# Reshaping a minibinder against archease

The binder covers a patch of the protein archease where an exposed β-strand runs beside a helix. Hydrophobic side chains line the seam between them, bordered by two glutamates at one end and an arginine at the other.

Target sequence: MNDYEIIEHTADIGIRAFGDTQKSLFENAAAGMFSLICDPSLVRDAVAFPVSLEAEDRETLLVEWLNELLFLFEARSIIFGRFEVDRISEVRLTATAYGESLDRERHRLMADIKAVTYHMLRVIRTDGRWEATVIFDV

Starting minibinder, 81 residues: RVKLSEETMERIKERLKEYFESDEVDLDNSRKDNLYVFYKKNGELPMIVQIKLKEEDGKIIIKDALIDDDMHRIIKEVLSQ

Predicted structure:
């Protein structure tokens, strides 16, 4: 069973993430987004980023989670490869992301994700399993 | 958004360098009402911590942060000046 799958549609790229819990869904969504940027096997656990977030609903919480990580990648050249959600509700999460300072020669960057969008954004639970579709601006 | 002055940022950085006994401390206050602290203690994993800020009665205070008590006290002291 895949934790996520890549969605490619004309000029758009995204992920469909899955989880047996809301925790694993958010972990797998972050992993999926960064897998578009860099092969995760190339990312070391050399820095830790504990984070706390609040949002108005679950969809917005997912977008805020992904955009927080993307901010650090874009603005501070920190690339992440492993994600652990500690606590999560519909509107709050605490988590830790692990990664390292970007090394453009070693990390061989792939997709250039500019933003996480609300386009086609859905977070649903079907038959006890969580699923989310997230489309990125590239 | 809640923006810290350059002077306040430098004072926080200097106090944390002293606390960690390390020159490896950097700050970023460019996103939302957050202060991000990048630091490394000798022999430990580098850390990035998010500190949520709030303006209350014309003063900037810590709203929420996943940081140890000494970091909290140090930053609170600088913000109160």

All structures and outcomes here come from a structural model, so they are plausible predictions that no experiment has checked.

At the start, the binder's third strand pairs with the target's backbone at Ala48, while its first two strands reach toward the helix. Each mutant alters the incumbent, the best binder so far, and is compared with it.

## Tryptophan in place of Ile48

What does a much larger side chain do on the third strand? It makes a far poorer predicted binder. Ile48 nestles among the target's Val47, Phe49, Leu72 and Ile78, and its backbone hydrogen-bonds to the target's Ala48. With tryptophan, no reliable binding arrangement emerges, possibly because the double ring cannot fit the seam.

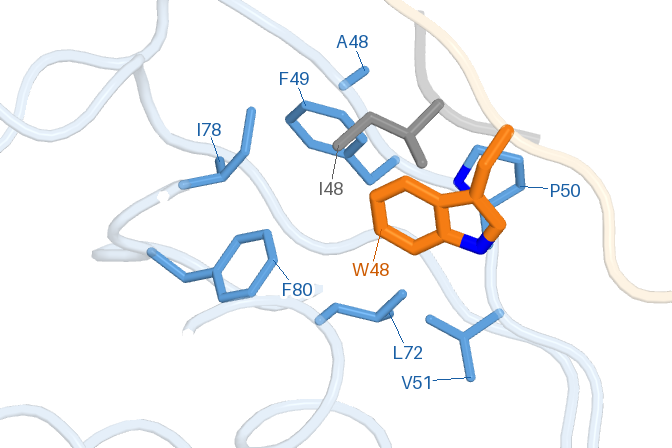
Tryptophan (orange) in place of Ile48 (gray), with target residues including Phe49, Leu72 and Ile78 in blue. These views use one predicted model apiece and draw its polar contacts as dashes; the text goes by what most predictions agree on, which may be fewer bonds.

## Arginine in place of Met47, phenylalanine in place of Leu66

How does a charge on the third strand fare alongside a ring in a loop? The pair underperforms badly in silico. Met47 rests against the target's Ala48 and Pro50, and Leu66 against the target's Pro50, Val51 and Ser52. The mutant's placement is uncertain, and either substitution could be responsible.

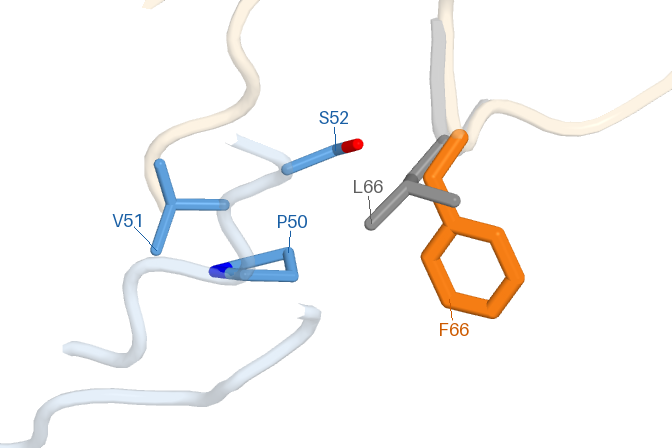
Phenylalanine in place of Leu66, overlaid on the incumbent's pose beside target Pro50, Val51 and Ser52.

## Isoleucine in place of Asp28

What if a first-strand acid becomes hydrophobic? This is expected to hurt greatly. Asp28 lies against the target's Arg76 and forms a salt bridge with it. Isoleucine cannot pair with that charge, which may be why the mutant does not dock convincingly.

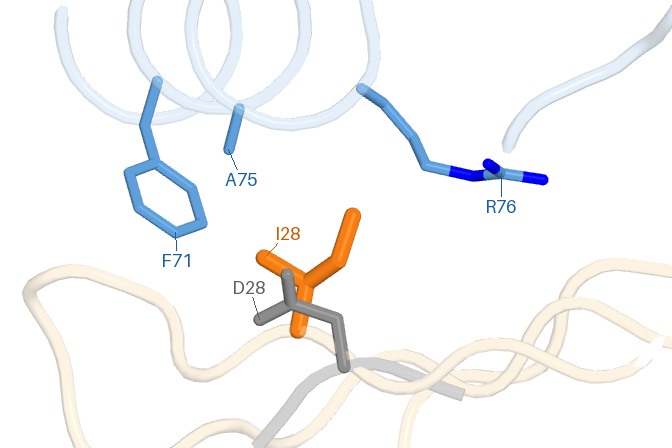
Isoleucine in place of Asp28, with target Phe71, Ala75 and Arg76.

## Phenylalanine in place of Leu45

Does the third strand suit an aromatic ring here? The mutant is a much poorer predicted binder. Leu45 touches the target's Ala46, whereas the phenylalanine version has no dependable placement. Both residues are hydrophobic, so size or shape is the likelier cause.

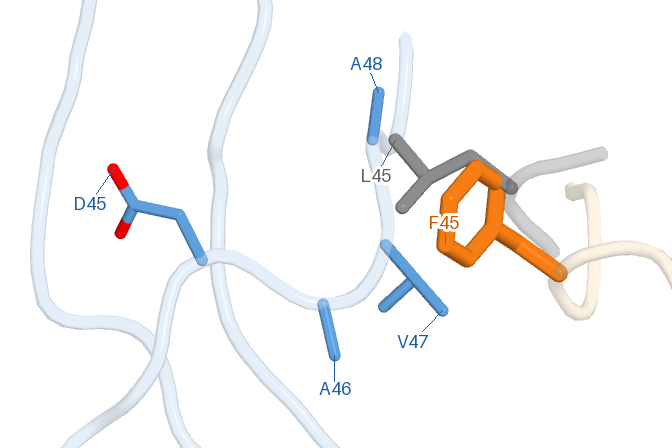
Phenylalanine in place of Leu45, beside target Asp45 through Ala48.

## Glutamate in place of Phe38

What comes of trading a second-strand ring for an acid? Predicted binding suffers severely. Phe38 covers the target's Leu72 and Arg76. Glutamate could in principle pair with the arginine, yet no credible complex forms, suggesting that the ring's nonpolar surface matters more.

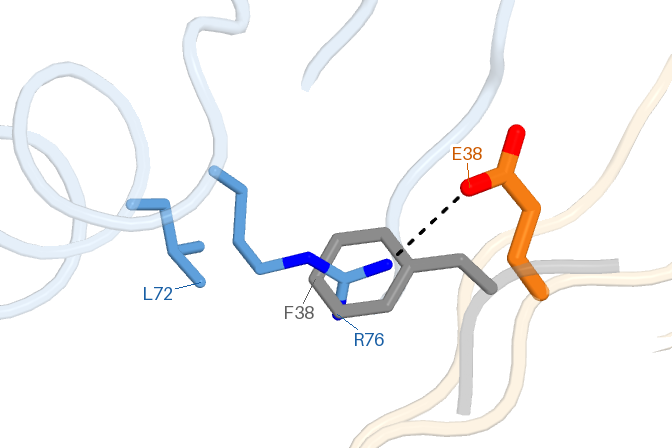
Glutamate in place of Phe38, with target Leu72 and Arg76.

## Tyrosine in place of Arg31, serine in place of Gln50

How do a loop aromatic and a shorter third-strand side chain fare together? They give a better predicted binder, which becomes the incumbent.

Arg31 forms salt bridges with the target's Glu64 and Glu68 and touches its Phe71; tyrosine gives up the bridges and lies against the latter two residues. Gln50 hydrogen-bonds to the target's Glu68, while serine sits against the target's Phe49. Elsewhere, binder Lys52 gains a salt bridge to target Glu68, binder Tyr36 reaches target Leu72, and binder Leu45 meets target Ala48. The sheet may be settling more snugly, though neither substitution can be credited alone.

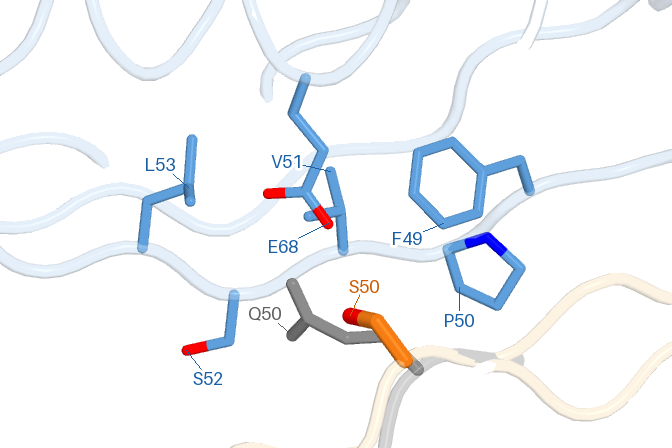
Serine in place of Gln50, with target Phe49 through Leu53 and Glu68.

## Alanine in place of Ser80

Does removing a hydroxyl from the second helix matter? Predicted binding is about the same, and the incumbent stays. Neither serine nor alanine keeps contact with the target from this spot near the chain's end.

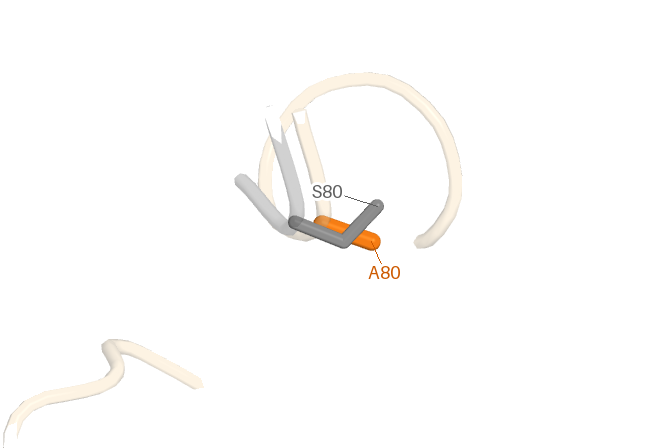
Alanine in place of Ser80, with no target residue near enough to draw.

## Alanine in place of Phe38, tyrosine in place of Ile48

What if one strand loses a ring as its neighbor gains one? The mutant underperforms by a wide margin in silico. Phe38 and Ile48 both press on the target's Leu72, and with both replaced the binder finds no clear seat. Alanine may leave a gap, or tyrosine may crowd the seam.

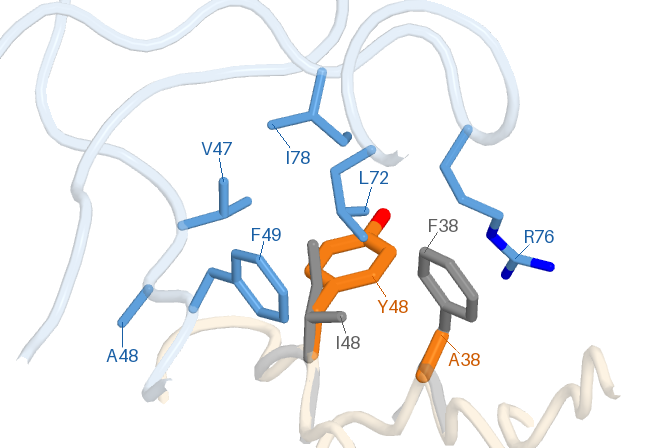
Alanine in place of Phe38 and tyrosine in place of Ile48, with target Phe49, Leu72, Arg76 and Ile78.

## Isoleucine in place of Phe38

Can a branched hydrophobic residue stand in for the ring? The substitution is expected to hurt severely. Phenylalanine's packing against the target's Leu72 and Arg76 gives way to an ill-defined complex. Taken with the glutamate result, this suggests that the position needs a ring's reach and flat face as well as hydrophobicity.

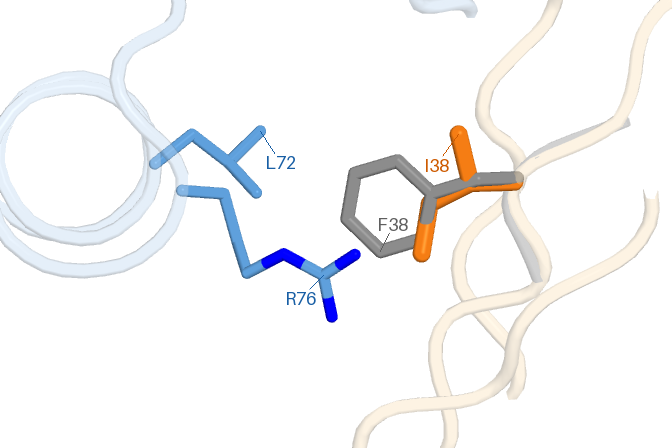
Isoleucine in place of Phe38, overlaid on the incumbent's pose with target Leu72 and Arg76.

## Glutamine in place of both Tyr36 and Leu66

How do two polar amides affect the design? They make it a far poorer predicted binder. Tyr36 spans the target's Phe49, Glu68, Phe71 and Leu72, hydrogen-bonding to the glutamate, while Leu66 covers the target's Pro50 through Ser52. The mutant cannot be placed reliably. Lost nonpolar surface is a plausible cause, at either position or both.

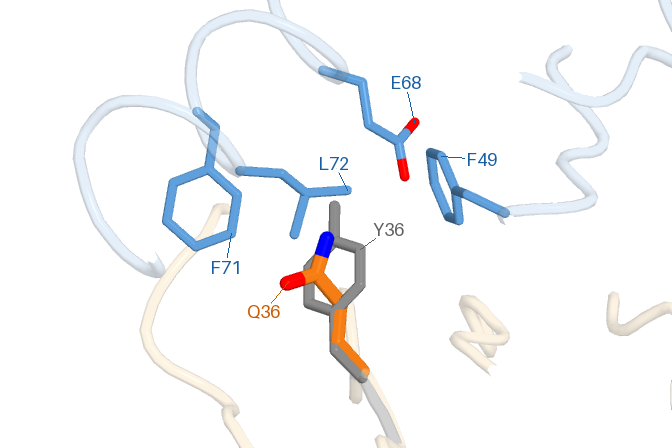
Glutamine in place of Tyr36, overlaid on the incumbent's pose with target Phe49, Glu68, Phe71 and Leu72.

## Glutamate in place of Lys76

What does reversing a charge on the second helix do? This mutant outperforms the incumbent in silico and replaces it. Neither side chain has a lasting contact with the target, so the contacts do not explain the gain.

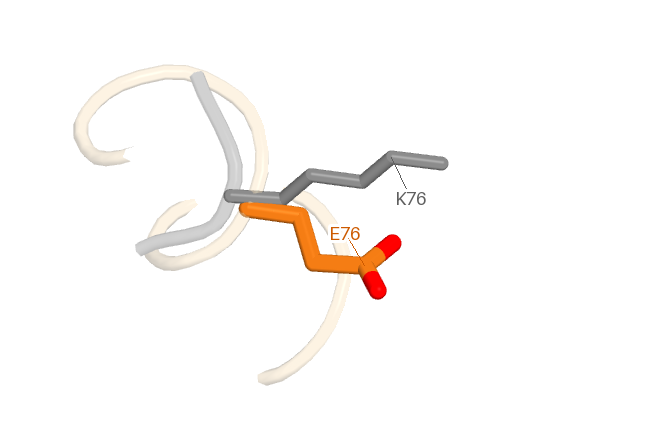
Glutamate in place of Lys76, with no target residue close enough to show.

## Arginine in place of Lys32

Are two positive residues interchangeable in this loop? Arginine gives a much poorer predicted binder. Both form a salt bridge with the target's Glu64, but the binder's neighboring Tyr31 loses its packing against the target's Glu68. The broader guanidinium group may disturb the loop, although so small a change hardly explains so large a drop.

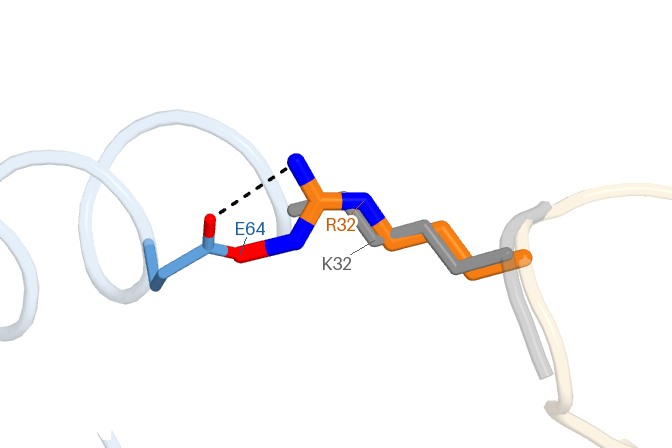
Arginine in place of Lys32, with target Glu64.

## Arginine in place of Leu27

What happens when a first-strand leucine turns positive? The change is expected to hurt a great deal. Leu27 only grazes the target's Arg76, yet the mutant has no trustworthy docking position. Repulsion between the arginines is possible, as is disruption of the binder's own packing.

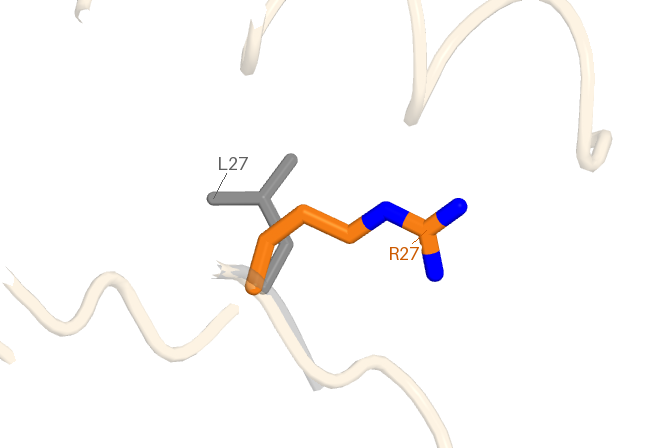
Arginine in place of Leu27, overlaid on the incumbent's pose with no target residue near enough to draw.

## Methionine in place of both Ile48 and Ser50

How does the third strand respond to two long, flexible side chains? The mutant underperforms heavily in silico. In the incumbent, Ile48 fills the hydrophobic seam, while Ser50 touches the target's Phe49 and now also hydrogen-bonds to its Glu68. The methionines yield no convincing complex, perhaps because one or both positions need a compact residue.

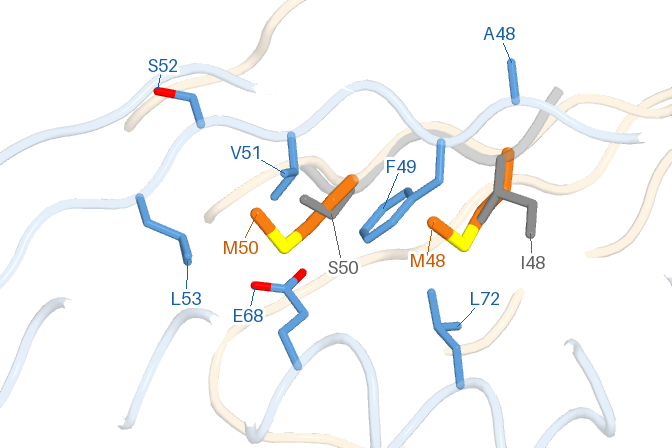
Methionine in place of Ile48 and Ser50, overlaid on the incumbent's pose with target Phe49, Val51, Glu68 and Leu72.

## Alanine in place of Pro46

What follows from taking proline out of the third strand? It is expected to help, and this mutant becomes the incumbent.

Pro46 rests on the target's Val47 and shares a backbone hydrogen bond with its Ala48; alanine merely brushes that valine. Binder Leu45 loses target Ala46 and gains target Ile78, while binder Met47 lets go of target Ala48 and Pro50. Without proline's rigid ring, the strand may relax and turn the leucine toward the seam. A design can thus improve while giving up contacts.

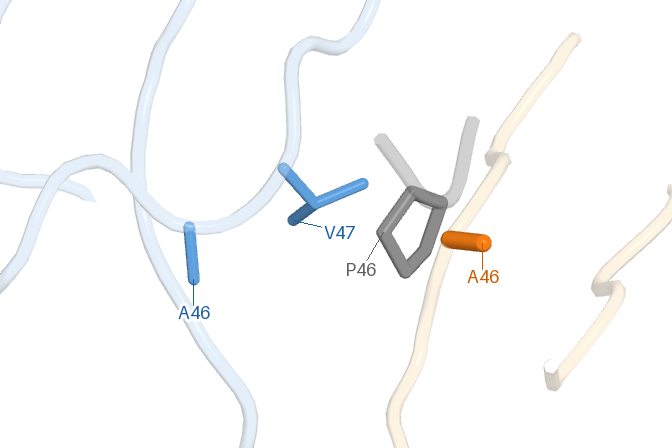
Alanine in place of Pro46, beside the target's Ala46 and Val47.

## Valine in place of Leu66

Does shortening this loop side chain make a difference? The mutant performs about equally in silico, so leucine stays. Leu66 touches the target's Pro50 and Ser52, and valine keeps only the proline, suggesting that packing against the serine is dispensable.

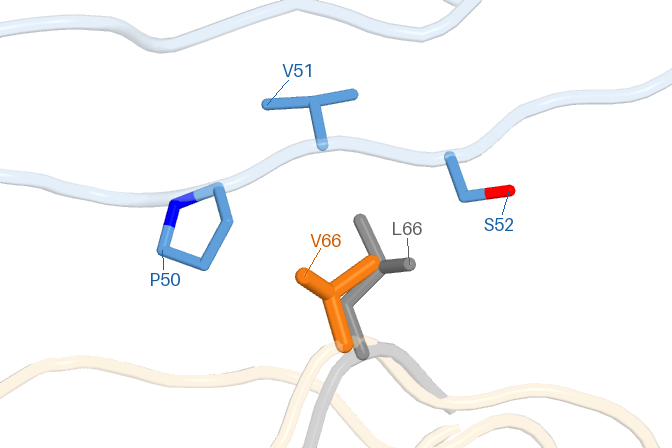
Valine in place of Leu66, with target Pro50, Val51 and Ser52.

## Phenylalanine in place of both Leu45 and Leu66

What do these two rings do in the present incumbent? They make a poorer predicted binder. At position 45, phenylalanine keeps leucine's contacts with the target's Val47 and Ile78 and adds its Ser101. At position 66, it keeps the target's Pro50 and Ser52 and adds its Val51 and Thr94. Binder Lys52 also comes to rest against target Ser52. The added contacts do not explain the decline, though it agrees with the earlier mutants carrying either ring.

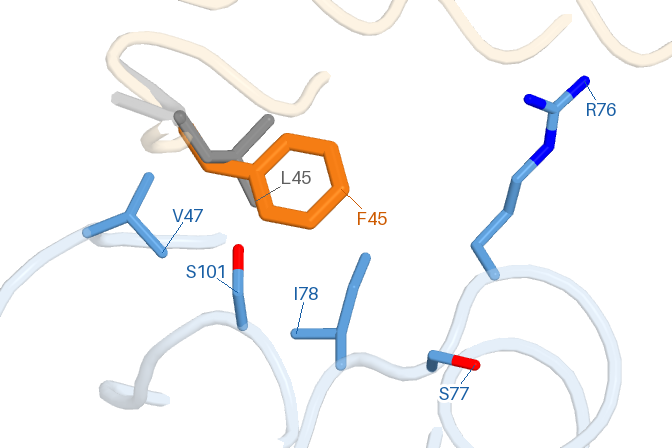
Phenylalanine in place of Leu45, with target residues including Val47, Ile78 and Ser101.

## Leucine in place of Lys32

What if this loop residue loses its charge? Predicted binding hardly moves, and lysine is retained. The salt bridge to the target's Glu64 disappears, and leucine makes no stable contact instead. The bridge therefore seems to contribute little, and arginine's earlier penalty probably reflects something particular to that side chain.

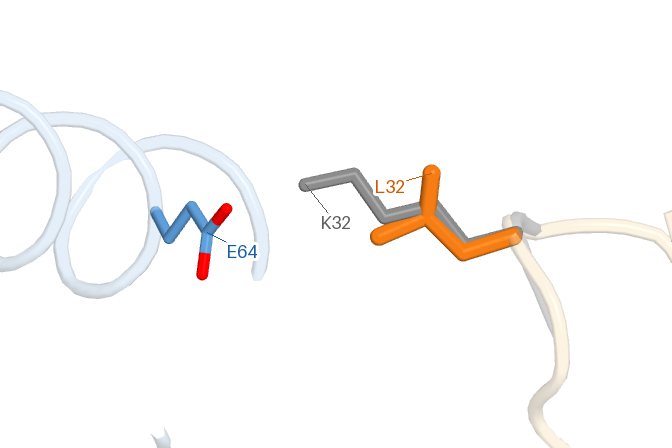
Leucine in place of Lys32, with target Glu64.

## Valine in place of Leu27, glutamate in place of Met47

How do a smaller first-strand residue and a third-strand acid combine? They come out roughly level with the incumbent in silico and are not kept. Valine loses leucine's faint contact with the target's Arg76, and binder Asp28 stops packing against that arginine. Glutamate, like methionine, only skims the target's Val47. Both positions appear peripheral to this interface.

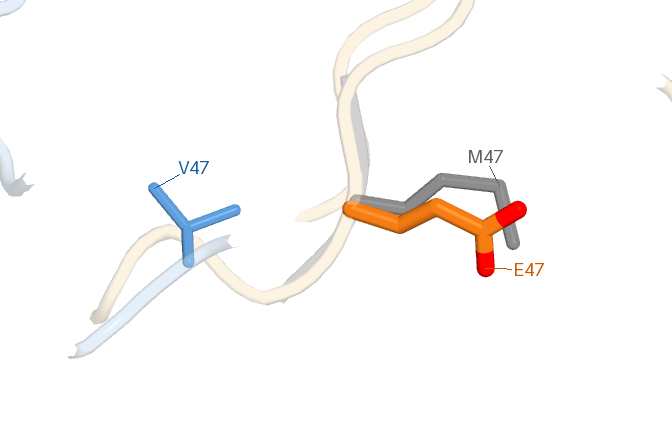
Glutamate in place of Met47, beside the target's Val47.

## The resulting design and what archease wants

The best design carries tyrosine in place of Arg31, alanine in place of Pro46, serine in place of Gln50 and glutamate in place of Lys76. It is a far better predicted binder than the start, with a confidently modelled interface.

Final sequence: RVKLSEETMERIKERLKEYFESDEVDLDNSYKDNLYVFYKKNGELAMIVSIKLKEEDGKIIIKDALIDDDMHRIIEEVLSQ

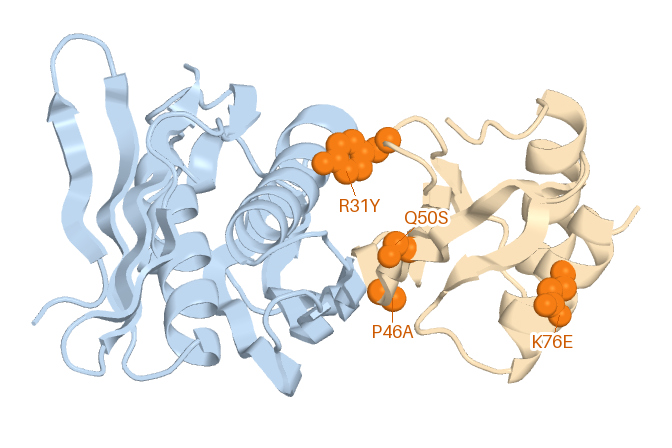
The whole final complex, with the target pale blue, the binder pale orange and side chains that differ from the start as orange spheres.

The predictions favor a closely fitted hydrophobic center. On the binder, that means a compact, branched Ile48 against the target's Val47, Phe49 and Ile78, and an aromatic Phe38 over the target's Leu72, Arg76 and Ile78. Binder Tyr36 appears to complete it, offering a ring to the seam and a hydrogen bond to the target's Glu68, although it is never changed alone.

Around that center, they favor acids facing the target's Arg76, supplied by binder Asp28 and the untested Asp26. Binder positions 45 and 66 suit modest aliphatic side chains, position 46 prefers alanine to proline, and Tyr31 and Ser50 are favored as a pair. Binder Glu76 is expected to help without touching the target.

The predictions argue against removing the binder's ring at 38 or its acid at 28, adding bulk at 48, putting phenylalanine at 45, and placing arginine at 27 or 32. Phenylalanine at 66 is suspect too, though it is tried only in combination. On this surface, well-fitted side chains appear to matter more than additional contacts.